A tryptophan on a helix gives this site its character: a broad aromatic face beside a loop carrying a phenylalanine and a proline, with acidic residues on either side. The target is DNA polymerase III subunit chi from an Acidobacteriota bacterium, and the binder is a small helical protein. Every structure and outcome on this page is computed by a structure prediction model, and none has been tested in the lab.

Target sequence: MARLELHPLPGAKRAAEVADLAARLHGERRRVVIWVSDEGRARILDDFLWTSDKLAFLPHAVWAEGVDVADEPVVLVSRPANPNRADVLLVGDGLPPLDWAASFAEVHDLVAPGEAGEERRAHWQQLTSSGADAEPTR

Starting binder sequence: MRLSRRNRRRFEKYLRELEMYHRLAVEEIRYMARELGLLSAEEEEEALRAAQADYDMKRRGIIEYFEEVAEAEEAERRRRQ

The predicted pose of the binder on its target:
């Protein structure tokens, strides 16, 4: 059963808000998987996490097949996997497979106003309409 | 600071990545100033100081994180005894 938390995305700075939320979850001692839509997007977010001057150091790693990240608190994935045994999924970009997302105890996504945000809400509503116990947060 | 072999490898990897990003930042600043003429000498110096401050802050962050990891590993060893 997954708890779904949809956070407002107030502007166009998705990567900064994702990083801020990952840092808060890490500060709460949570283990996190961040979903990105492909390996290129993973490298872009990884570069952002290293180079942002507004972000304190956040321990994180990018996962790929054969890379050992089991001890990492925050891991970026572009395929359905949970290589650091995280209980929290945070959506970095794109939309992850619903069945895989439901395997996490908590799922966090950022939702912009307008059509882009409606697409994300519709994606997550499919999870609840299939009879899953996930429940969006306000 | 005492770390398991796995976590020492993580620590060393984090330091190598930080060194790489710092070197690239310095190279970009110097390229902009010297090859492209986009920065005055004063602007170049200011940018280099900012890059160094960022590097120092992140290096401290890495060390502090692995001090916490080392403490957690020590606590785990005591629990198993």
């Amino acid at each position: 059963m997954a708890r779904l938390e949809l956070h407002p995305l107030p502007g166009a700075k998705r990567a900064a808000e994702v990083a801020d939320l990952a840092a808060r979850l890490h500060g709460e001692r949570r283990r996190v998987v961040i979903w990105v839509s492909d390996e290129g997007r993973a490298r872009i977010l990884d570069d952002f996490l290293w180079t942002s001057d507004k972000l304190a150091f956040l321990p994180h790693a990018v996962w790929a097949e054969g890379v050992d990240v089991a001890d990492e608190p925050v891991v970026l994935v572009s395929r359905p996997a949970n290589p650091n045994r995280a209980d929290v999924l945070l959506v970095g970009d794109g939309l992850p497979p619903l069945d895989w997302a439901a395997s996490f105890a908590e799922v966090h996504d950022l939702v912009a106003p307008g059509e882009a945000g409606e697409e994300r809400r519709a994606h997550w509503q499919q999870l609840t309409s299939s009879g899953a116990d996930a429940e969006p947060t306000r | 600071m005492r770390l398991s072999r796995r976590n020492r490898r993580r620590f060393e990897k984090y330091l190598r990545e930080l060194e790489m990003y710092h070197r690239l930042a310095v190279e970009e600043i110097r390229y902009m100033a010297r090859e492209l003429g986009l920065l005055s000498a004063e602007e170049e110096e200011e940018a280099l100081r900012a890059a160094q401050a960022d590097y120092d802050m992140k290096r401290r962050g890495i060390i502090e994180y692995f001090e916490e990891v080392a403490e957690a590993e020590e606590a785990e060893r005591r629990r198993r005894q």

The tryptophan is target Trp50. In the starting model, binder helix 1 lays Tyr14, Glu17, Leu18 and Tyr21 against it, and Ile62 on helix 2 joins them. Arg6 and Arg10 face the target's acidic loop (Asp68, Asp71, Glu72). Lys58 bonds to the backbone of the loop after Trp50, Tyr65 covers Phe57 and the prolines Pro59 and Pro73, and Glu68 pairs with Arg29. Each mutant below is compared with the template, the best design so far.

## Mutant 1: positions 6, 58 and 68

This mutant has glutamate in place of Arg6, arginine in place of Lys58 and tyrosine in place of Glu68. Arg6 forms salt bridges with target Asp68 and Asp71, Lys58 hydrogen-bonds to the backbone of Trp50 and Ser52, and Glu68 pairs with Arg29. Together the mutations yield a binder that, compared to the template, is predicted to grip the target far less firmly. The template stays. Arg58 keeps its backbone bonds and Tyr68 still bonds to Arg29, but Glu6 has only slight contact with Asp71. Placing a negative charge near two aspartates is the likeliest problem, though the mutations are not separated.

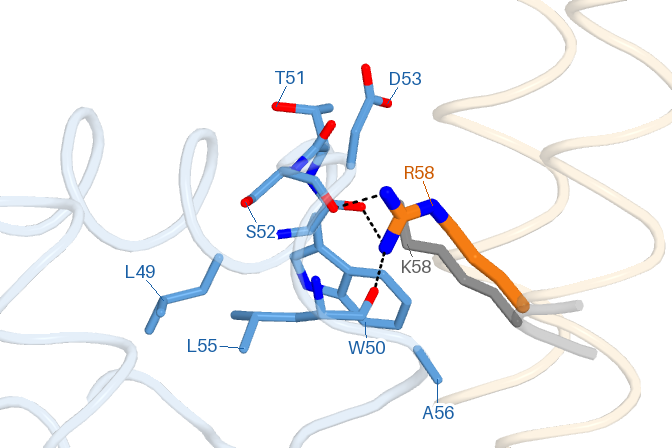
Arginine in place of binder Lys58 (old side chain gray, new one orange), with target residues including Trp50, Ser52 and Leu55 in blue. In every panel, a dashed line is a polar contact in that particular model; some don't hold up in repeat predictions, and the text doesn't count them.

## Mutant 2: positions 14, 21 and 25

Histidine replaces both Tyr14 and Tyr21, and leucine replaces Ala25. Tyr14 touches Trp50, Phe57, Pro59, His60 and Glu72; Tyr21 touches Asp47, Trp50 and Thr51; Ala25 has no steady contact. Relative to the template, the trio seems, by prediction, to favor complex formation with the target, and it becomes the new template. His14 keeps Trp50 and Phe57, His21 hydrogen-bonds to both Asp46 and Asp47, and Leu25 reaches Thr51. A histidine beside two aspartates is a plausible gain, but the credit can't be divided among the three.

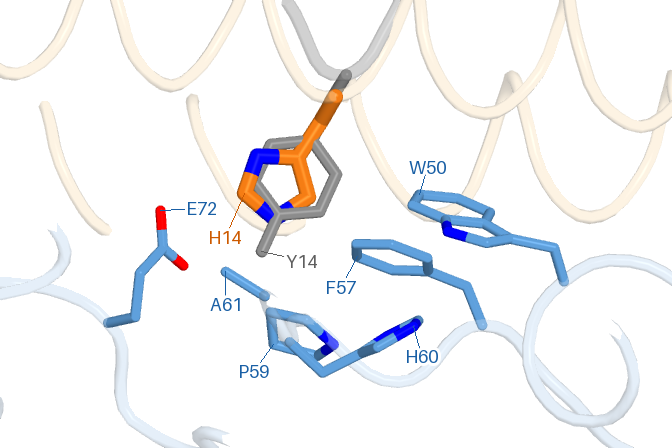
Histidine in place of binder Tyr14, near target Trp50, Phe57, Pro59, His60 and Glu72.

## Mutant 3: positions 10, 17 and 54

Here histidine stands in place of Arg10, arginine in place of Glu17 and glutamate in place of Asp54. Arg10 has a salt bridge with Glu72 and lies on Asp71, Glu17 rests on Trp50 with its charge close to that of Asp46, and Asp54 sits against Asp53. If the binder is given these mutations, it will likely bind the target far worse, so the template stays. The model doesn't settle on a placement, so there are no new contacts to read and no single mutation to blame.

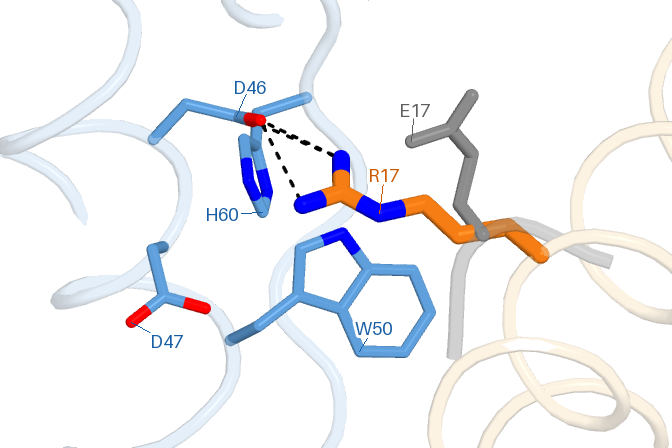
Arginine in place of binder Glu17, near target Asp46, Asp47 and Trp50.

## Mutant 4: position 6

The only mutation is isoleucine in place of Arg6, whose salt bridges reach Asp68 and Asp71. With it in place, the target is predicted to be engaged far worse than by the template, which is kept. Ile6 has little more than a glancing contact with Asp71. An uncharged side chain can't pair with the aspartates, which probably explains the loss.

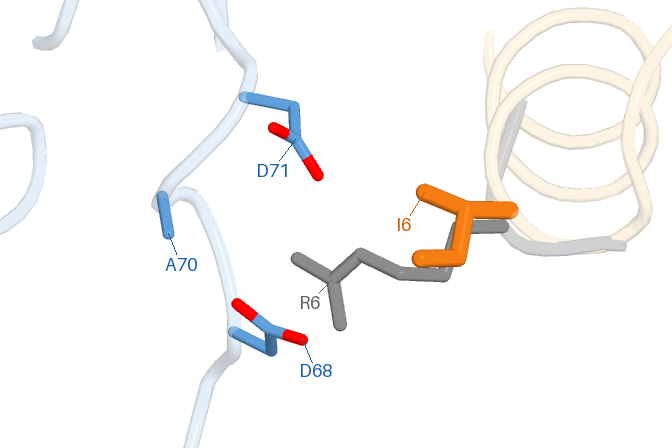
Isoleucine in place of binder Arg6, near target Asp68, Ala70 and Asp71.

## Mutant 5: position 54

Asparagine takes the place of Asp54, at the start of helix 2, where the aspartate lies against target Asp53. If this mutation is made, binding to the target is likely to be better, and the mutant becomes the template. Asn54 hydrogen-bonds to the backbone of Trp50 and touches Thr51 as well as Asp53. Removing a negative charge that faced another one probably helps.

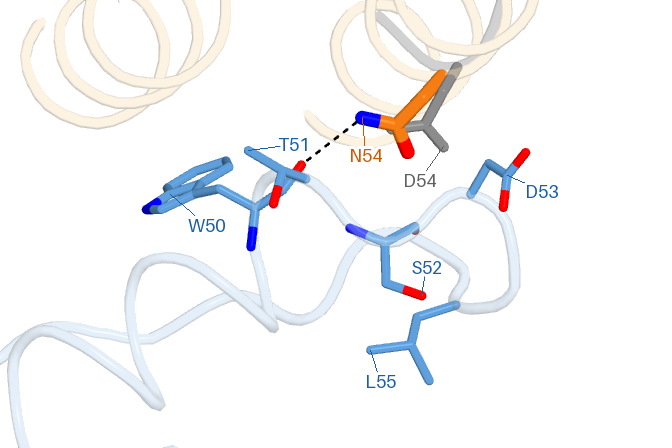
Asparagine in place of binder Asp54, near target Trp50, Thr51 and Asp53.

## Mutant 6: position 58

Isoleucine goes in place of Lys58, which now hydrogen-bonds to the backbone of Trp50, Ser52 and Leu55 and lies along Ala56 and Phe57. The mutation yields a binder that, compared to the template, is predicted to grip the target less firmly. The template is unchanged. Ile58 covers Trp50, Ala56 and Phe57 but has no polar group to offer the backbone, a likely cause of the loss.

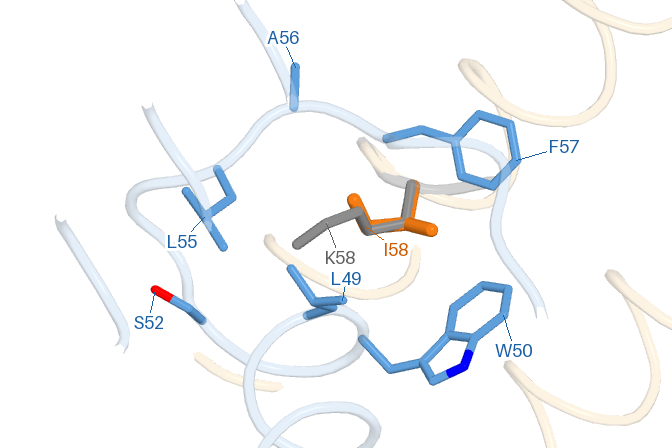
Isoleucine in place of binder Lys58, near target Trp50, Ser52, Leu55 and Phe57.

## Mutant 7: positions 10, 62 and 65

Isoleucine replaces Arg10, phenylalanine replaces Ile62 and tryptophan replaces Tyr65. Arg10 pairs with Glu72, Ile62 sits on Trp50 and Phe57, and Tyr65 covers Phe57 and Pro59. Relative to the template, the combination seems, by prediction, to strongly disfavor complex formation with the target, and it is set aside. Phe62 adds Pro59 to its contacts and Trp65 exchanges Pro59 for His26, while Ile10 keeps only Asp71. The lost charge at position 10 may matter most, but the larger aromatics could also contribute.

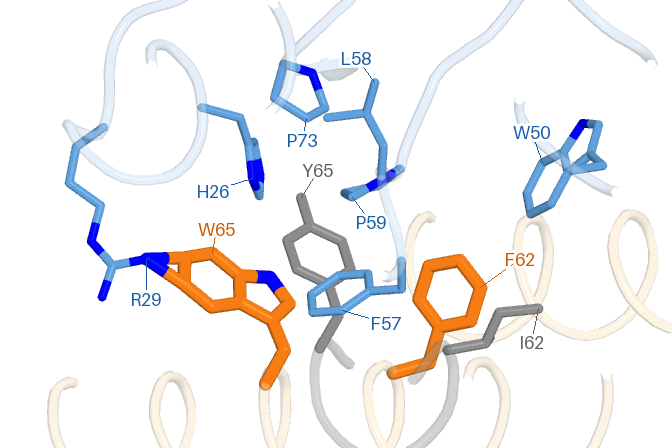
Tryptophan in place of binder Tyr65 and phenylalanine in place of Ile62, near target His26, Trp50, Phe57 and Pro59.

## Mutant 8: positions 10, 54 and 58

The mutations are glycine in place of Arg10, histidine in place of Asn54 and tryptophan in place of Lys58. They replace the salt bridge to Glu72 and the side chains that bond to the backbone around Trp50. If the binder is given all three, it will likely bind the target far worse; the template stands. The predicted complex is too uncertain for its contacts to be trusted. Glycine has no side chain with which to replace arginine's charge, a plausible part of the loss.

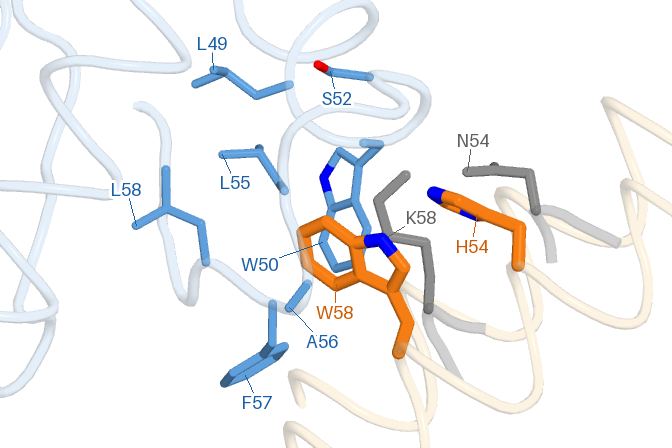
Tryptophan in place of binder Lys58 and histidine in place of Asn54, near target Trp50, Ser52, Leu55 and Phe57.

## Mutant 9: positions 10, 21 and 62

Tyrosine is placed at three positions, replacing Arg10, His21 and Ile62. Arg10 pairs with Glu72, His21 bonds to Asp46 and Asp47, and Ile62 sits on Trp50 and Phe57. With these mutations in place, the target is predicted to be engaged far worse than by the template, which remains. No dependable placement emerges, so the contacts can't say which tyrosine is at fault. Tyrosine does lack arginine's positive charge, which may count at position 10.

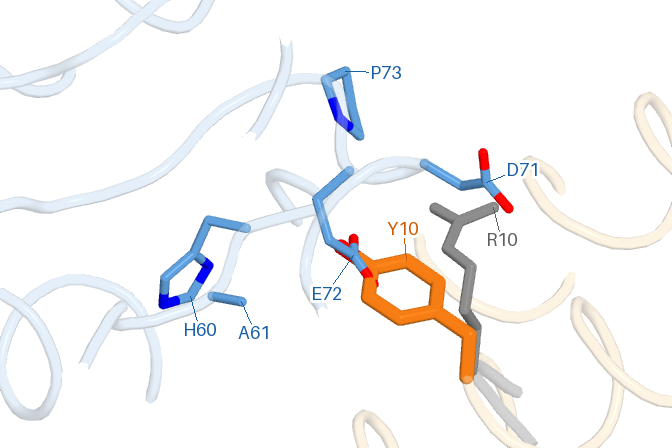
Tyrosine in place of binder Arg10, laid onto the earlier design's pose near target Asp71 and Glu72.

## Mutant 10: positions 24, 43 and 71

Methionine replaces Leu24, glutamine replaces Glu43 and proline replaces Glu71. None of the old residues has a steady contact with the target. If these mutations are made, binding to the target is likely to be comparable, and the template is retained. The new residues make no steady contact either, which fits the small effect.

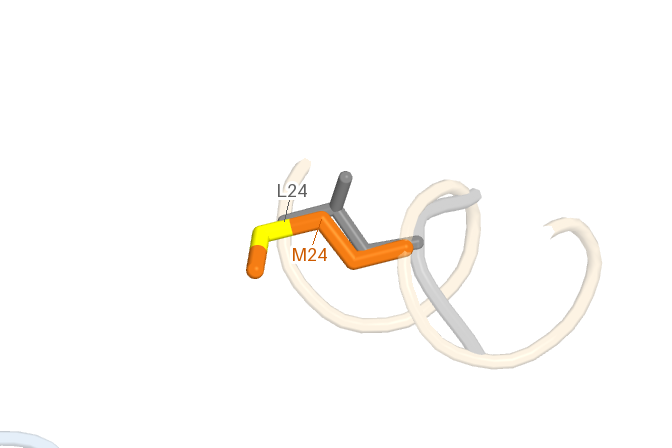
Methionine in place of binder Leu24, with no target residue close enough to be drawn.

## Mutant 11: positions 17, 25 and 54

This mutant carries arginine in place of Glu17, glutamate in place of Leu25 and histidine in place of Asn54. Glu17 touches Trp50 near Asp46, Leu25 touches Thr51, and Asn54 bonds to the backbone of Trp50. The trio yields a binder that, compared to the template, is predicted to grip the target far less firmly, so the template stays. Arg17 does gain a salt bridge with Asp46, but Glu25 loses Thr51 and His54 keeps only Asp53. The lost contacts at 25 and 54 probably outweigh the new charge pair.

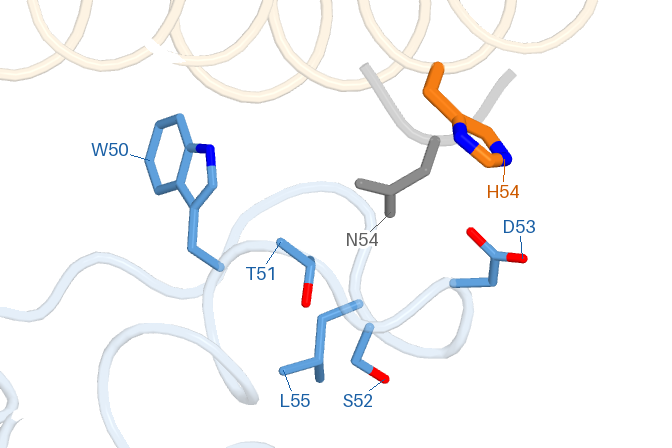
Histidine in place of binder Asn54, near target Trp50, Thr51 and Asp53.

## Mutant 12: positions 6, 18 and 54

Tyrosine replaces Arg6, while phenylalanine replaces both Leu18 and Asn54. Arg6 pairs with Asp68 and Asp71, Leu18 rests on Trp50, and Asn54 bonds to the Trp50 backbone. Relative to the template, these mutations seem, by prediction, to strongly disfavor complex formation with the target, and the template holds. Tyr6 touches Asp71 without a salt bridge, Phe18 keeps Trp50, and Phe54 touches Thr51, Ser52 and Asp53 but has no polar group for the backbone. Lost charge and polarity are the likely causes, in unknown shares.

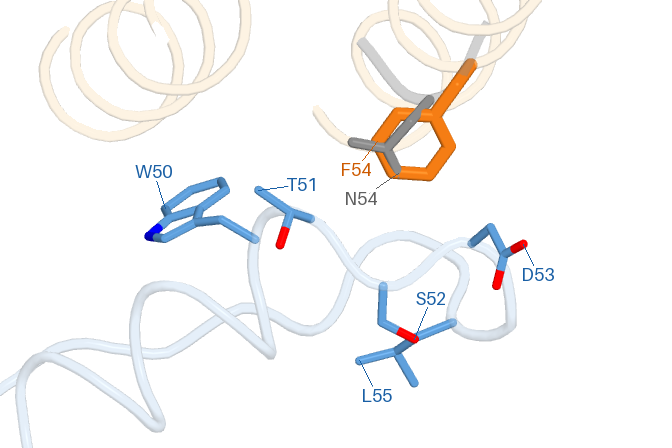
Phenylalanine in place of binder Asn54, near target Trp50, Thr51, Ser52 and Asp53.

## Mutant 13: positions 6, 50 and 62

Histidine stands in place of Arg6, asparagine in place of Ala50 and phenylalanine in place of Ile62. Arg6 holds Asp68 and Asp71, Ala50 has only marginal contact with Asp53, and Ile62 covers Trp50 and Phe57. If the binder is given these mutations, it will likely bind the target worse, and the template is kept. His6 still hydrogen-bonds to Asp71 but loses Asp68, and Phe62 loses Trp50. Histidine's weaker hold on the acidic pair is one plausible reason.

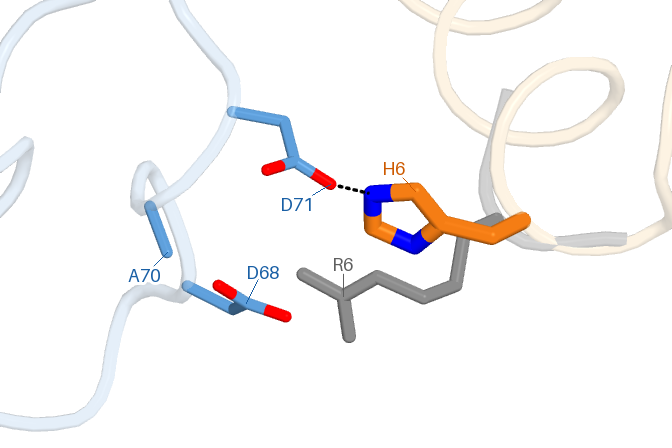
Histidine in place of binder Arg6, near target Asp68, Ala70 and Asp71.

## Mutant 14: positions 10, 21 and 68

The mutations are glutamate in place of Arg10, aspartate in place of His21 and arginine in place of Glu68. Arg10 pairs with Glu72, His21 bonds to Asp46 and Asp47, and Glu68 lies loosely by Arg29. With all three in place, the target is predicted to be engaged far worse than by the template, which stays. The complex can't be placed reliably. Each new residue would bring its charge toward a like charge on the target, so repulsion is a reasonable inference.

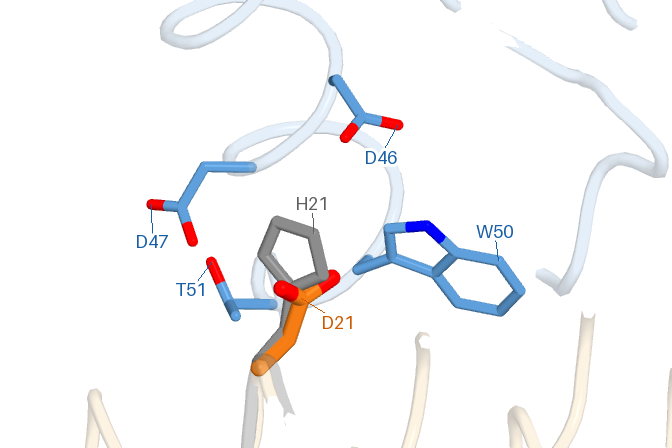
Aspartate in place of binder His21, laid onto the earlier design's pose near target Asp46, Asp47 and Trp50.

## Mutant 15: positions 10, 54 and 58

Here tyrosine replaces Arg10, threonine replaces Asn54 and methionine replaces Lys58. The old residues supply the Glu72 salt bridge and the bonds to the backbone around Trp50. If these mutations are made, binding to the target is likely to be far poorer, and the template is unchanged. With no trustworthy pose, the new contacts stay unknown. The loss of positive charge at both 10 and 58 may contribute.

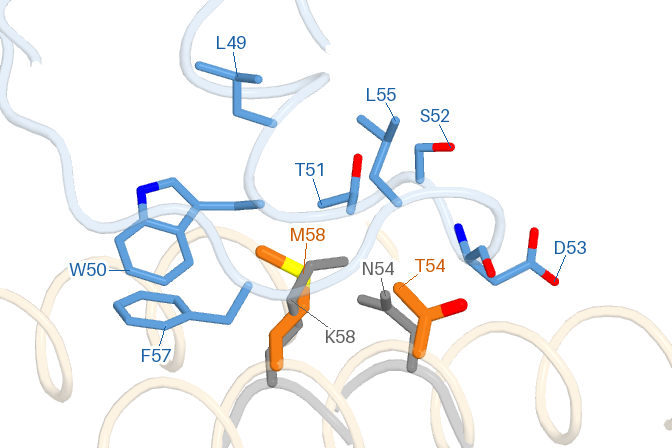
Methionine in place of binder Lys58 and threonine in place of Asn54, laid onto the earlier design's pose near target Trp50, Ser52, Asp53 and Leu55.

## Mutant 16: position 58

Leucine alone goes in place of Lys58, the residue that bonds to the backbone of Trp50, Ser52 and Leu55. It yields a binder that, compared to the template, is predicted to grip the target less firmly; the template remains. Leu58 touches Trp50 and Phe57, but a purely greasy side chain can't replace the lost hydrogen bonds, which likely accounts for the result.

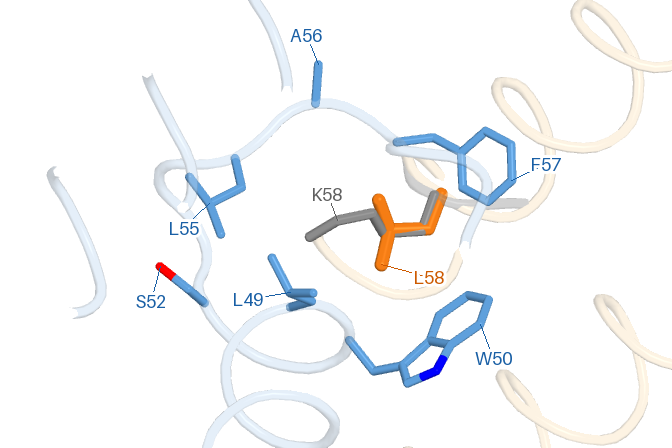
Leucine in place of binder Lys58, near target Trp50, Ser52, Leu55 and Phe57.

## Mutant 17: position 58

Threonine is now the single mutation in place of Lys58, with the same backbone bonds at stake. Relative to the template, it seems, by prediction, to disfavor complex formation with the target, and it is not carried forward. Thr58 touches Trp50 and Phe57 but makes none of the lysine's hydrogen bonds. It is polar, so its shorter reach is the likelier shortcoming.

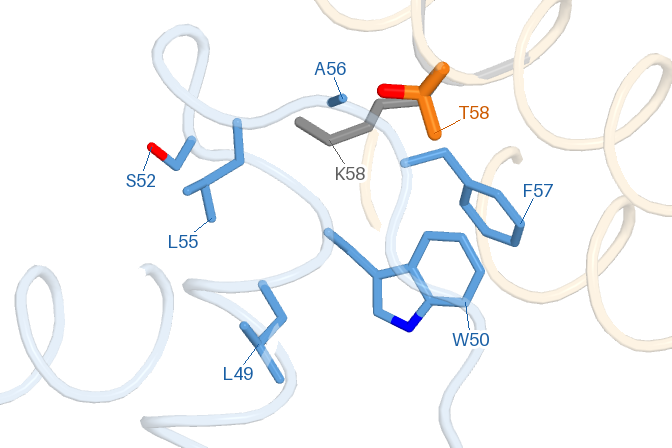
Threonine in place of binder Lys58, near target Trp50, Ser52, Leu55 and Phe57.

## Mutant 18: positions 14, 34 and 54

Tyrosine replaces His14, glutamate replaces Arg34 and aspartate replaces Asn54. His14 touches Trp50, Phe57 and the backbone of His60, Arg34 has no steady contact, and Asn54 bonds to the Trp50 backbone. If the binder is given these mutations, it will likely bind the target worse, so the template stays. Tyr14 regains Pro59 and Glu72, yet Asp54 keeps only Asp53. The returning negative charge at 54 is a likely contributor, in line with the earlier single mutation there.

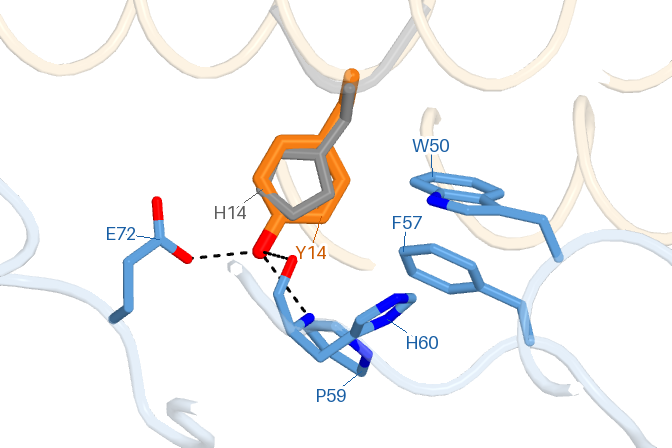
Tyrosine in place of binder His14, near target Trp50, Phe57, Pro59, His60 and Glu72.

## Mutant 19: positions 14, 54 and 57

Tyrosine again replaces His14 and aspartate Asn54, now with arginine in place of Met57, which only grazes Asp53 and Leu55. With these mutations in place, the target is predicted to be engaged worse than by the template, which is kept. Tyr14 again reaches Pro59 and Glu72, and Arg57 bonds to the backbone of Asp53. These gains don't make up the deficit; Asp54, once more facing Asp53, may be part of it.

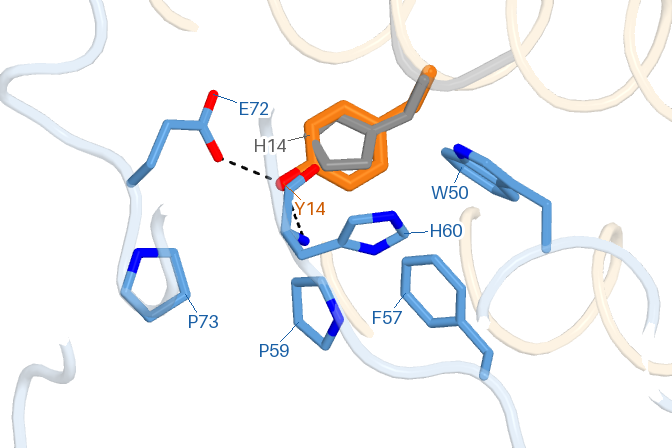
Tyrosine in place of binder His14, near target Trp50, Phe57, Pro59, His60, Glu72 and Pro73.

## The best design

The best design is mutant 5, which carries His14, His21, Leu25 and Asn54. It is predicted to bind far better than the starting design.

Final binder sequence: MRLSRRNRRRFEKHLRELEMHHRLLVEEIRYMARELGLLSAEEEEEALRAAQANYDMKRRGIIEYFEEVAEAEEAERRRRQ

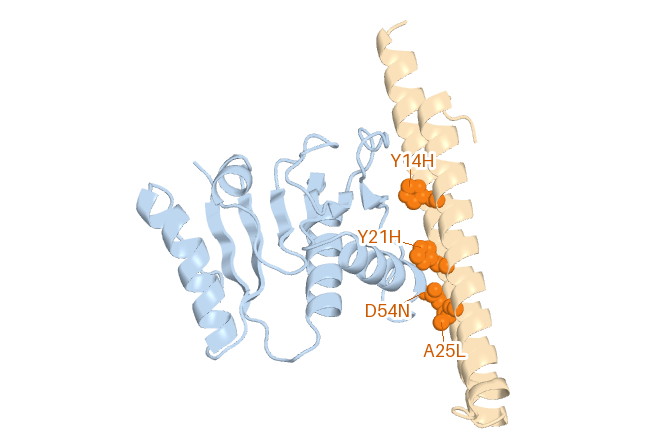
The whole final complex, target pale blue and binder pale orange, with the side chains that differ from the start shown as orange spheres.

## What this target wants from a binder

The predictions favor a positive end on helix 1, facing the acidic loop. Arginine at position 6 has the firmest support: isoleucine alone costs a great deal, and glutamate, tyrosine and histidine all appear in weaker mutants. Arg10 looks similar, since every mutant that replaces it falls far behind, but it was never changed alone.

At position 58, the predictions favor a long side chain that can hydrogen-bond to the backbone after Trp50. Isoleucine, leucine and threonine each lose ground on their own, even while touching Trp50 and Phe57. Arginine keeps the bonds, but was tried only alongside other mutations. At position 54, asparagine is predicted to beat aspartate in a direct comparison; the other replacements came in combinations that fared worse.

Around Trp50, the favored set is Leu18 and Ile62 for greasy contact, with His14 and His21 beside them and Leu25 on Thr51. The histidines and Leu25 arrived together, so their separate worth is unknown. Larger aromatics at 18, 62 or 65 appear only in weaker mutants, always with other mutations. Glu17 is a puzzle: its charge lies near that of Asp46, yet both mutants with arginine there do far worse, again in combination.

What to avoid is negative charge facing the target's acidic residues, and greasy side chains where a salt bridge or backbone hydrogen bond is needed. Positions without steady contact, such as 24, 43 and 71, appear to tolerate change but offer little to gain.